The surface this binder covers on Crr, the glucose-specific phosphotransferase enzyme IIA component from Bacillota, is a patch of beta strands bordered by loops and short helices. The binder is a 63-residue miniprotein with two helices.

Target sequence: MFNIFKKKKYVDIYSPINGRLLKIEDVPDPVFSQKMVGDGVALEPTEGIVYSPVNGTLIQLFPTKHALGIKTEEGLEILIHIGMDTVEMKGNGFESFVSEGEKVKVGDKLIKFDMELVKKEHPLTSPIIITNMDIVDKIVKEPDGEEVKAGNTKVMRVYLK

Starting binder sequence: MEGLTKEELRIIAAAAKRAAGEYLEELPKATESLGRFEVIRKIEDSDGLELKARRRIRELEAQ

In silico complex, binder last:
Amino acid sequence: MFNIFKKKKYVDIYSPINGRLLKIEDVPDPVFSQKMVGDGVALEPTEGIVYSPVNGTLIQLFPTKHALGIKTEEGLEILIHIGMDTVEMKGNGFESFVSEGEKVKVGDKLIKFDMELVKKEHPLTSPIIITNMDIVDKIVKEPDGEEVKAGNTKVMRVYLK
Amino acid sequence: MEGLTKEELRIIAAAAKRAAGEYLEELPKATESLGRFEVIRKIEDSDGLELKARRRIRELEAQ
């Protein structure tokens, strides 16, 4: 009875990076663009700082610090992957301000990355992926091409089943 | 990859591609968050190995 009168649950996801919003389909890597790891959006960065897109817990910081995973209280799991094939950089140019297990809030600084170093051999295109699509009803995405401000511009609203 | 023939490198690339595919099939079955991100990391490692092998093949073909 209690839940019959509640609004549908959703999580708002803010841009983690200052830059331009892209469709996930336009990411130059088929693992991401074909949604093999989940649905989402991508950013073309204009600044080399990653901020938390949600309130949650940092449950994974990849050893090379080019990617991380955050889990919200609602159970939504978000992967932020900085650039393409950047695991090959072996952590060069990546610096973290947070540790695994830490609670984070929208706008908290997570990673600093050296854009000029990455750009030498890697696209900067950075996917933001929901990795547990089995709990997702639908995603409302903002139009691509917009400039976005990290921690301020909402890029997705994720409705849960 | 130095010292490997083009044929050996093609075998490595194909095996790495298969491993990445197998990990992609595991991903929906990973019910714990930490396990899910570990599978994603394995996909990335396998894709990296394939790319490294194919890059070496291109180097040998350009001789």

Every structure and outcome here is a computed prediction, and none has been checked in the laboratory. Each candidate is made from the best design so far and compared with it. At first that is the starting binder, which cannot be placed on Crr with any confidence.

Problem: What does glutamine in place of Ile40, in the binder's second helix, do?

Solution: It is predicted to impair binding. A branched hydrocarbon becomes a polar amide, which may be harder to bury, but neither version has a reliable pose in which to check that idea.

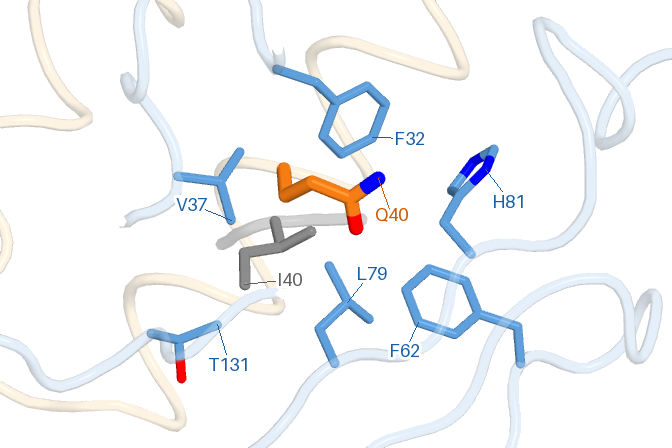
Glutamine in place of Ile40, with the old side chain gray, the new one orange and target residues, including Phe32, Leu79 and Thr131, blue. Dashes in these pictures mark polar contacts in a single prediction; only those that persist from model to model count as bonds in the text.

Problem: How does isoleucine in place of Arg36, a turn earlier, fare?

Solution: Predicted affinity is lower. The binder gives up a long, positively charged side chain for a shorter, nonpolar one. Charge or reach could matter, though the docking remains uncertain.

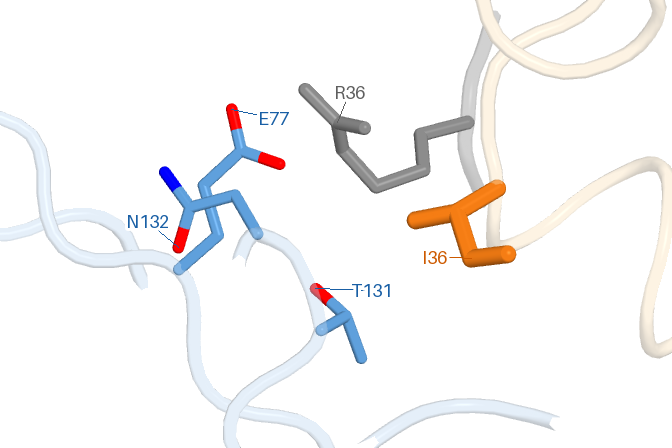
Isoleucine in place of Arg36, with the target's Glu77, Thr131 and Asn132.

Problem: What about asparagine in place of the neighbouring Phe37?

Solution: This candidate is a poorer predicted binder. There are no dependable contacts to compare, but losing the ring plausibly removes a useful packing surface.

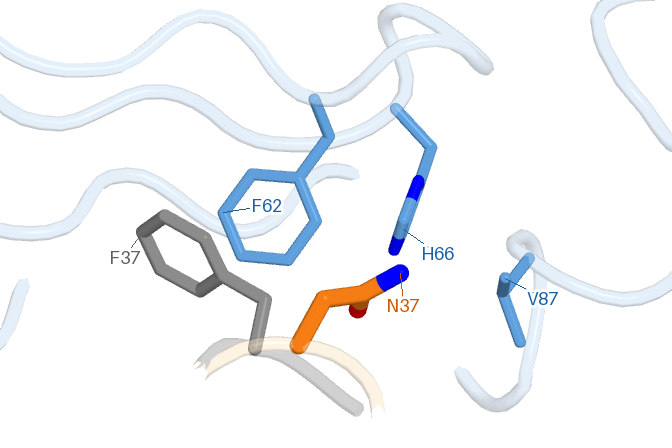
Asparagine in place of Phe37, with the old binder laid onto the new pose and the target's Phe62, His66 and Val87 drawn.

Problem: And isoleucine in place of Phe37?

Solution: This too is a predicted loss, again without a settled pose. Isoleucine is hydrophobic, so the position may depend on phenylalanine's size or flat shape as well as its greasiness.

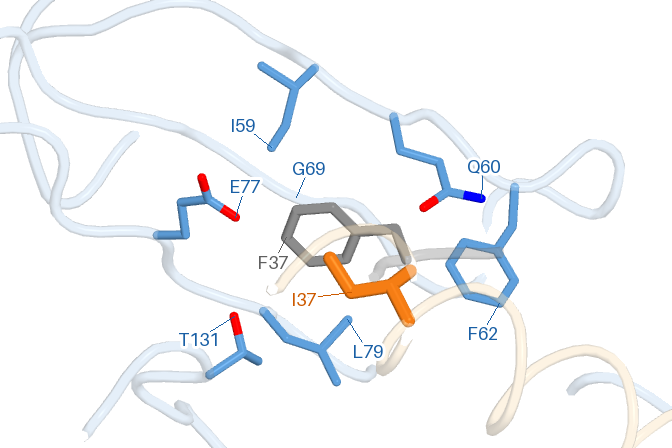
Isoleucine in place of Phe37, among target residues including Ile59, Gln60, Gly69 and Leu79.

Problem: What happens with tyrosine in place of Leu51, farther along the second helix?

Solution: Predicted binding is about the same, and the mutation is not kept. The ring and its hydroxyl bring no evident advantage, and the binder's placement stays unresolved.

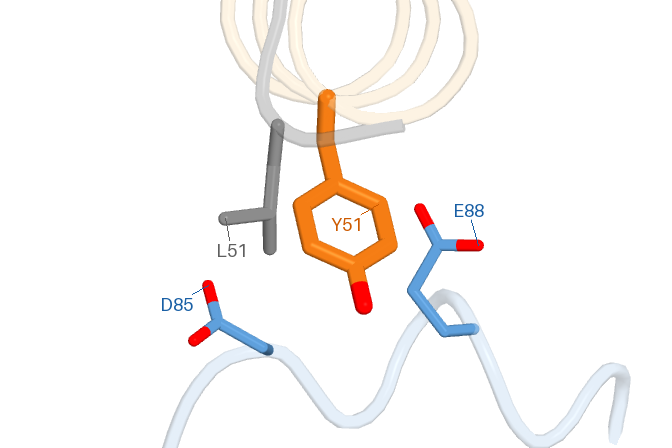
Tyrosine in place of Leu51, with the target's Asp85 and Glu88.

Problem: How does the binder respond to histidine in place of Arg41, in the same helix?

Solution: Its predicted affinity falls. Histidine is shorter than arginine and usually neutral, but without a trustworthy complex there is no telling which difference counts.

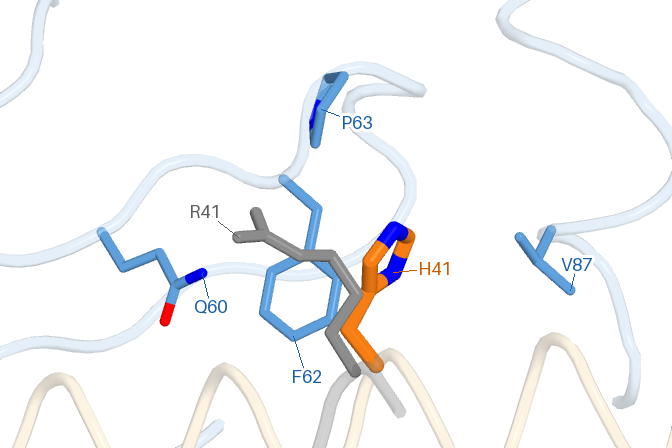
Histidine in place of Arg41, with the target's Gln60, Phe62, Pro63 and Val87.

Problem: What comes of pairing alanine in place of Arg36 with isoleucine in place of Asp47?

Solution: Together they are predicted to impair binding. The second helix loses both a positive and a negative charge. The pose is still doubtful, and the loss cannot be assigned to either mutation alone.

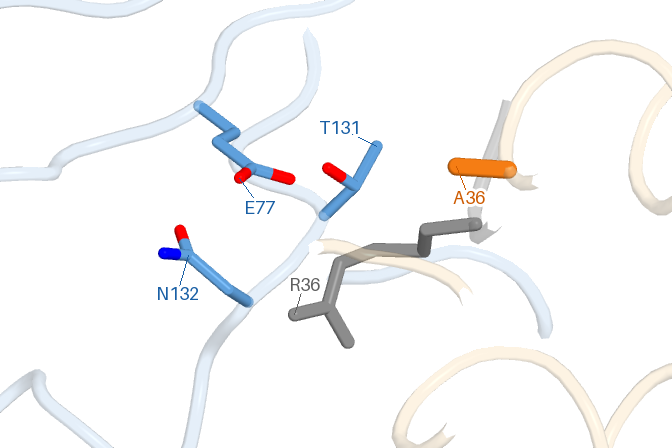
Alanine in place of Arg36, with the target's Glu77, Thr131 and Asn132.

Problem: What does tryptophan in place of Ser33, near the start of the second helix, do?

Solution: It makes a poorer predicted binder. The large ring may be hard to accommodate, or serine's hydroxyl may be missed, although no firm contacts support either reading.

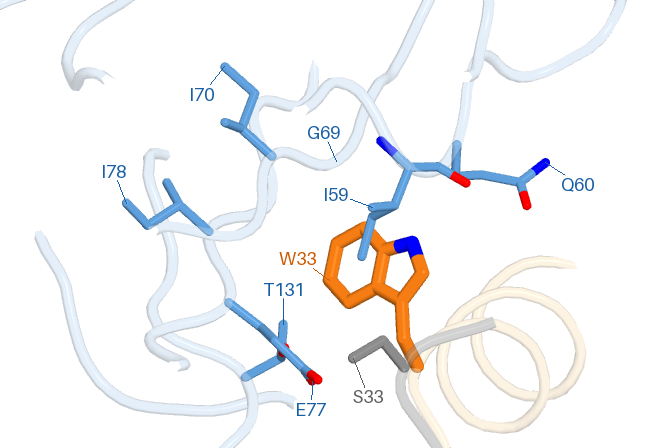
Tryptophan in place of Ser33, with target residues including Ile59, Gly69 and Glu77.

Problem: How does glutamine in place of Arg36 compare?

Solution: The result is a predicted loss, with the docking still unclear. Glutamine is polar and favors helices, so it seems that arginine offers something more, perhaps its charge or length.

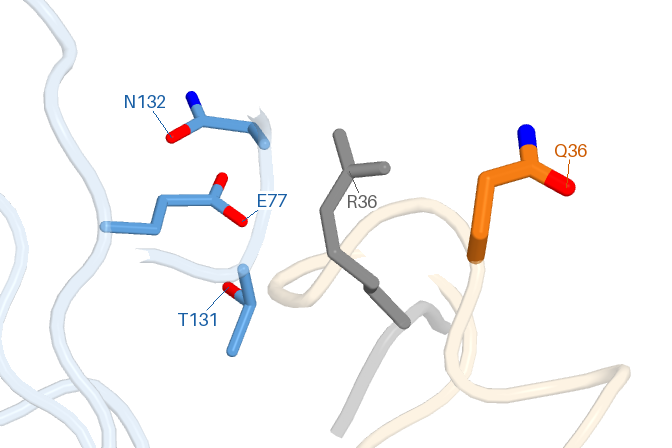
Glutamine in place of Arg36, with the target's Glu77, Thr131 and Asn132.

Problem: What about threonine in place of Ile43, also in the second helix?

Solution: Predicted affinity is lower. Threonine keeps the branching but is smaller and more polar. It could weaken packing within the binder or against Crr, and the uncertain pose cannot distinguish the two.

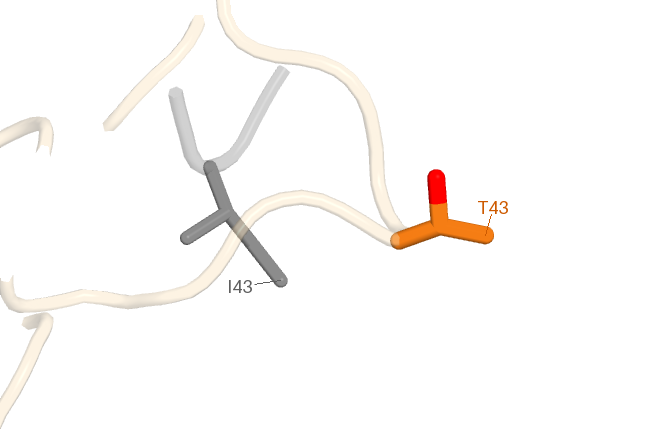
Threonine in place of Ile43, with the old binder laid onto the new pose and no target residue near enough to draw.

Problem: What is the effect of leucine in place of Ser33?

Solution: Leucine is predicted to impair binding. No reliable contacts explain this, but like tryptophan it is bulkier and more hydrophobic than serine, which suggests that a small polar residue suits the position.

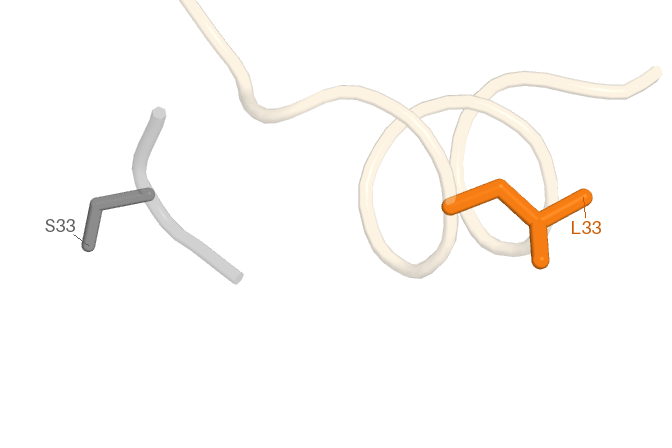
Leucine in place of Ser33, with the old binder laid onto the new pose and no target residue within drawing range.

Problem: How does tyrosine in place of Ile40 fare?

Solution: It brings a predicted loss and leaves the binding mode undefined. Taken with the glutamine result, this hints at a preference for a compact, wholly nonpolar side chain.

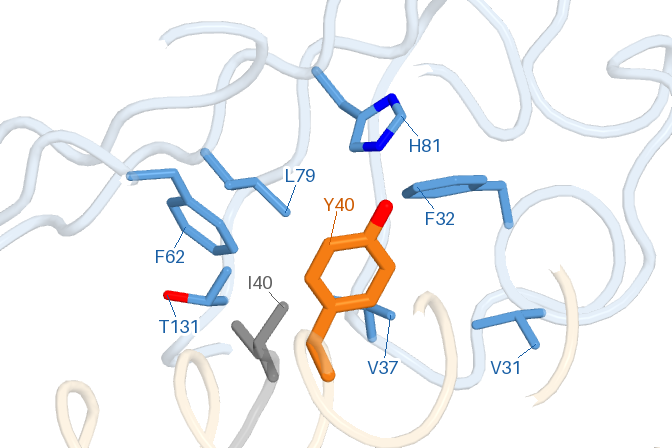
Tyrosine in place of Ile40, with target residues including Phe32, Phe62, Leu79 and Thr131.

Problem: What happens with leucine in place of Glu44, toward the middle of the second helix?

Solution: The predicted gain is large, and this candidate becomes the best design so far. The binder had no dependable placement with glutamate, but now it docks with Leu44 against the target's Phe32.

The likely reason is the cost of burying a charge. A glutamate pressed against a phenylalanine ring would shed its water and receive little in return. Leucine is of similar size and is readily buried against a nonpolar surface. Leu44 is carried forward.

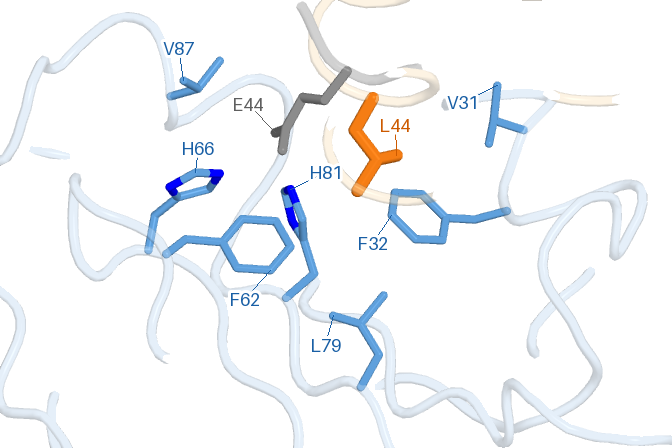
Leucine in place of Glu44, with target residues including Val31, Phe32, Phe62 and His81.

Problem: On this design, what does lysine in place of Asp47, a turn farther on, do?

Solution: Predicted affinity is lower, so the mutation is dropped. The binder's Asp47 rests against the target's Val31 and lies close to the like charge of its Asp29. Lysine keeps the Val31 contact and removes the repulsion, but forms no salt bridge with Asp29.

Contacts also shift elsewhere. The binder's Leu34 gains packing against the target's Ile59 and Gln60, as does Leu44 against the target's Val31. Meanwhile, binder Lys52 loses touch with target Glu88, and binder Arg55 loses its salt bridge to target Asp85. Those losses may outweigh the gains, though the contacts do not settle the matter.

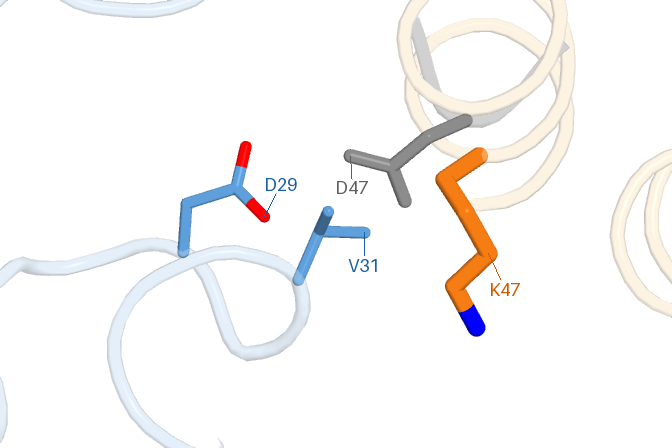
Lysine in place of Asp47, with the target's Asp29 and Val31.

Problem: What comes of phenylalanine in place of Ala20, in the first helix, together with histidine in place of Asp47?

Solution: The pair is predicted to improve binding, and both mutations join the best design so far. Ala20 has no consistent contact with Crr, whereas the larger Phe20 reaches the target's hydrophobic Val31 and Met36. His47 keeps the contact with Val31 and, where aspartate sets one negative charge beside another, lies against the target's Asp29 and hydrogen-bonds to it. Both changes make chemical sense, but since they arrive together, neither can be given the credit.

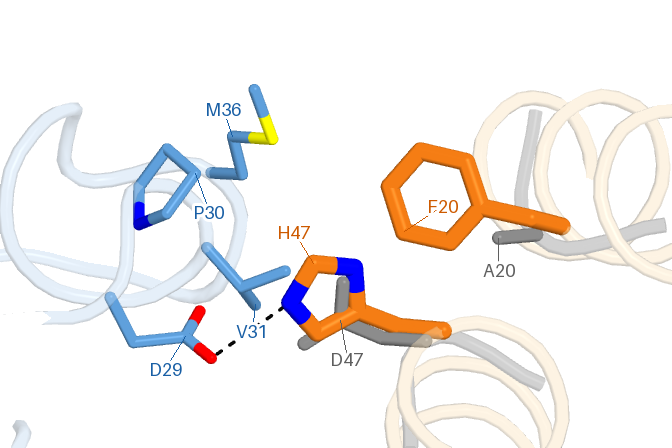
Histidine in place of Asp47 and phenylalanine in place of Ala20, with the target's Asp29, Pro30, Val31 and Met36.

Problem: How does lysine in place of Leu51 fare?

Solution: This candidate is a better predicted binder and takes over as the best design so far. Leucine only grazes the target's Asp29, while lysine forms salt bridges with both Asp29 and Asp85. The binder's Ser33 gives up some packing against target Glu77, but the new charge pairing appears to be worth more. That reading also fits the unchanged result with neutral tyrosine, although that mutation is made in the starting binder.

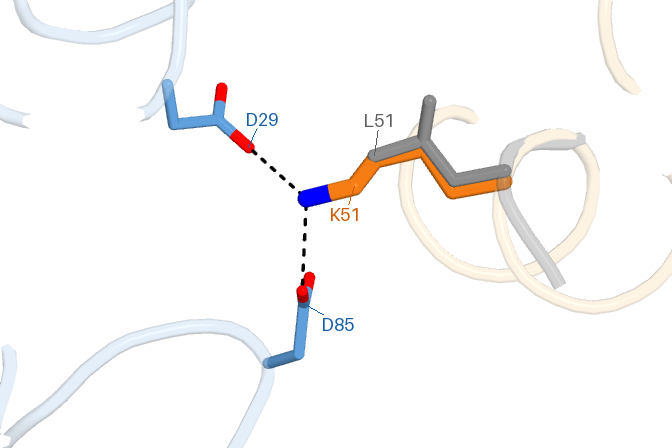
Lysine in place of Leu51, with the target's Asp29 and Asp85.

Problem: What does arginine in place of Phe37 do?

Solution: It causes a large predicted loss and is not kept. The binder's Phe37 nestles against the target's strands, touching Ile59, Gln60, Gly69, Glu77, Ile78 and Leu79. With arginine there, the binder can no longer be placed reliably. A flexible, charged side chain is probably a poor substitute for the ring, even with Glu77 nearby. The losses with asparagine and isoleucine likewise suggest a need for a broad nonpolar face.

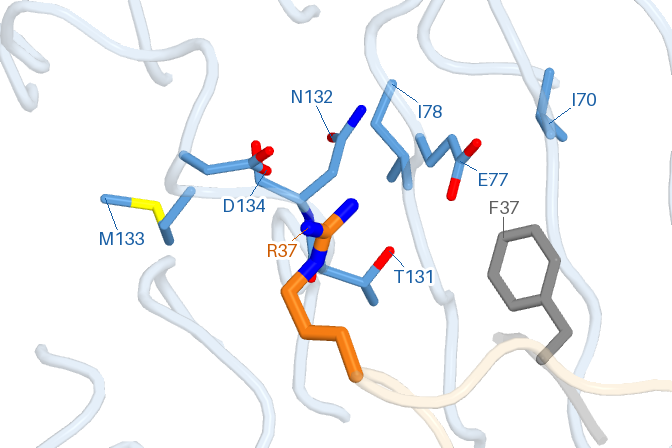
Arginine in place of Phe37, with the variant laid onto the earlier design's pose and target residues including Ile70, Glu77, Ile78 and Thr131 drawn.

The best design overall carries Phe20, Leu44, His47 and Lys51. It is a far better predicted binder than the start, and its interface is modelled with confidence.

Final binder sequence: MEGLTKEELRIIAAAAKRAFGEYLEELPKATESLGRFEVIRKILDSHGLEKKARRRIRELEAQ

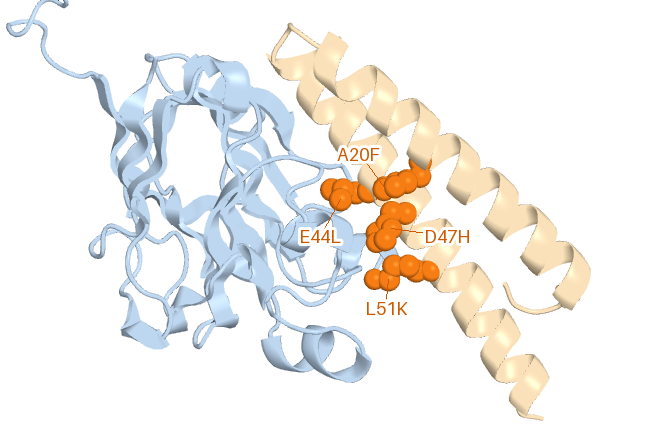
The whole final complex, with the target pale blue, the binder pale orange and the side chains that differ from the start as orange spheres.

The predictions favor a binder with a hydrophobic centre on its second helix: an aromatic ring at position 37 against Crr's strands, and a leucine at 44 against its Phe32. Isoleucines at 40 and 43 meet the target's Thr131 and Val37 respectively, while binder Leu34 covers target Ile59 and Gln60. The first helix extends this nonpolar face, with Phe20 on the target's Val31 and Met36, Leu24 on its Met36 and Leu27 on its Val37.

Around that centre, the predictions favor polar side chains matched to a largely acidic rim. At one end, the binder's Arg36 forms a salt bridge with target Glu77 and leans on Thr131 and Asn132, which may explain the losses with its uncharged replacements. Nearby, the binder's small Ser33 hydrogen-bonds to target Lys71 and Glu77, its Glu38 hydrogen-bonds to target Gln60, and its long Arg41 rests on target Phe62. At the other end, a histidine at 47 hydrogen-bonds to the target's Asp29, and a lysine at 51 pairs with both Asp29 and Asp85.

Above all, the predictions argue against glutamate at binder position 44 and against giving up the ring at 37. They also disfavor hydrophobic bulk at 33, more polar replacements at 40 and 43, and shorter, neutral side chains at 36 and 41. Positive charge near the acidic rim needs careful placement: lysine is a predicted gain at 51, where it forms salt bridges, and a predicted loss at 47, where it forms none.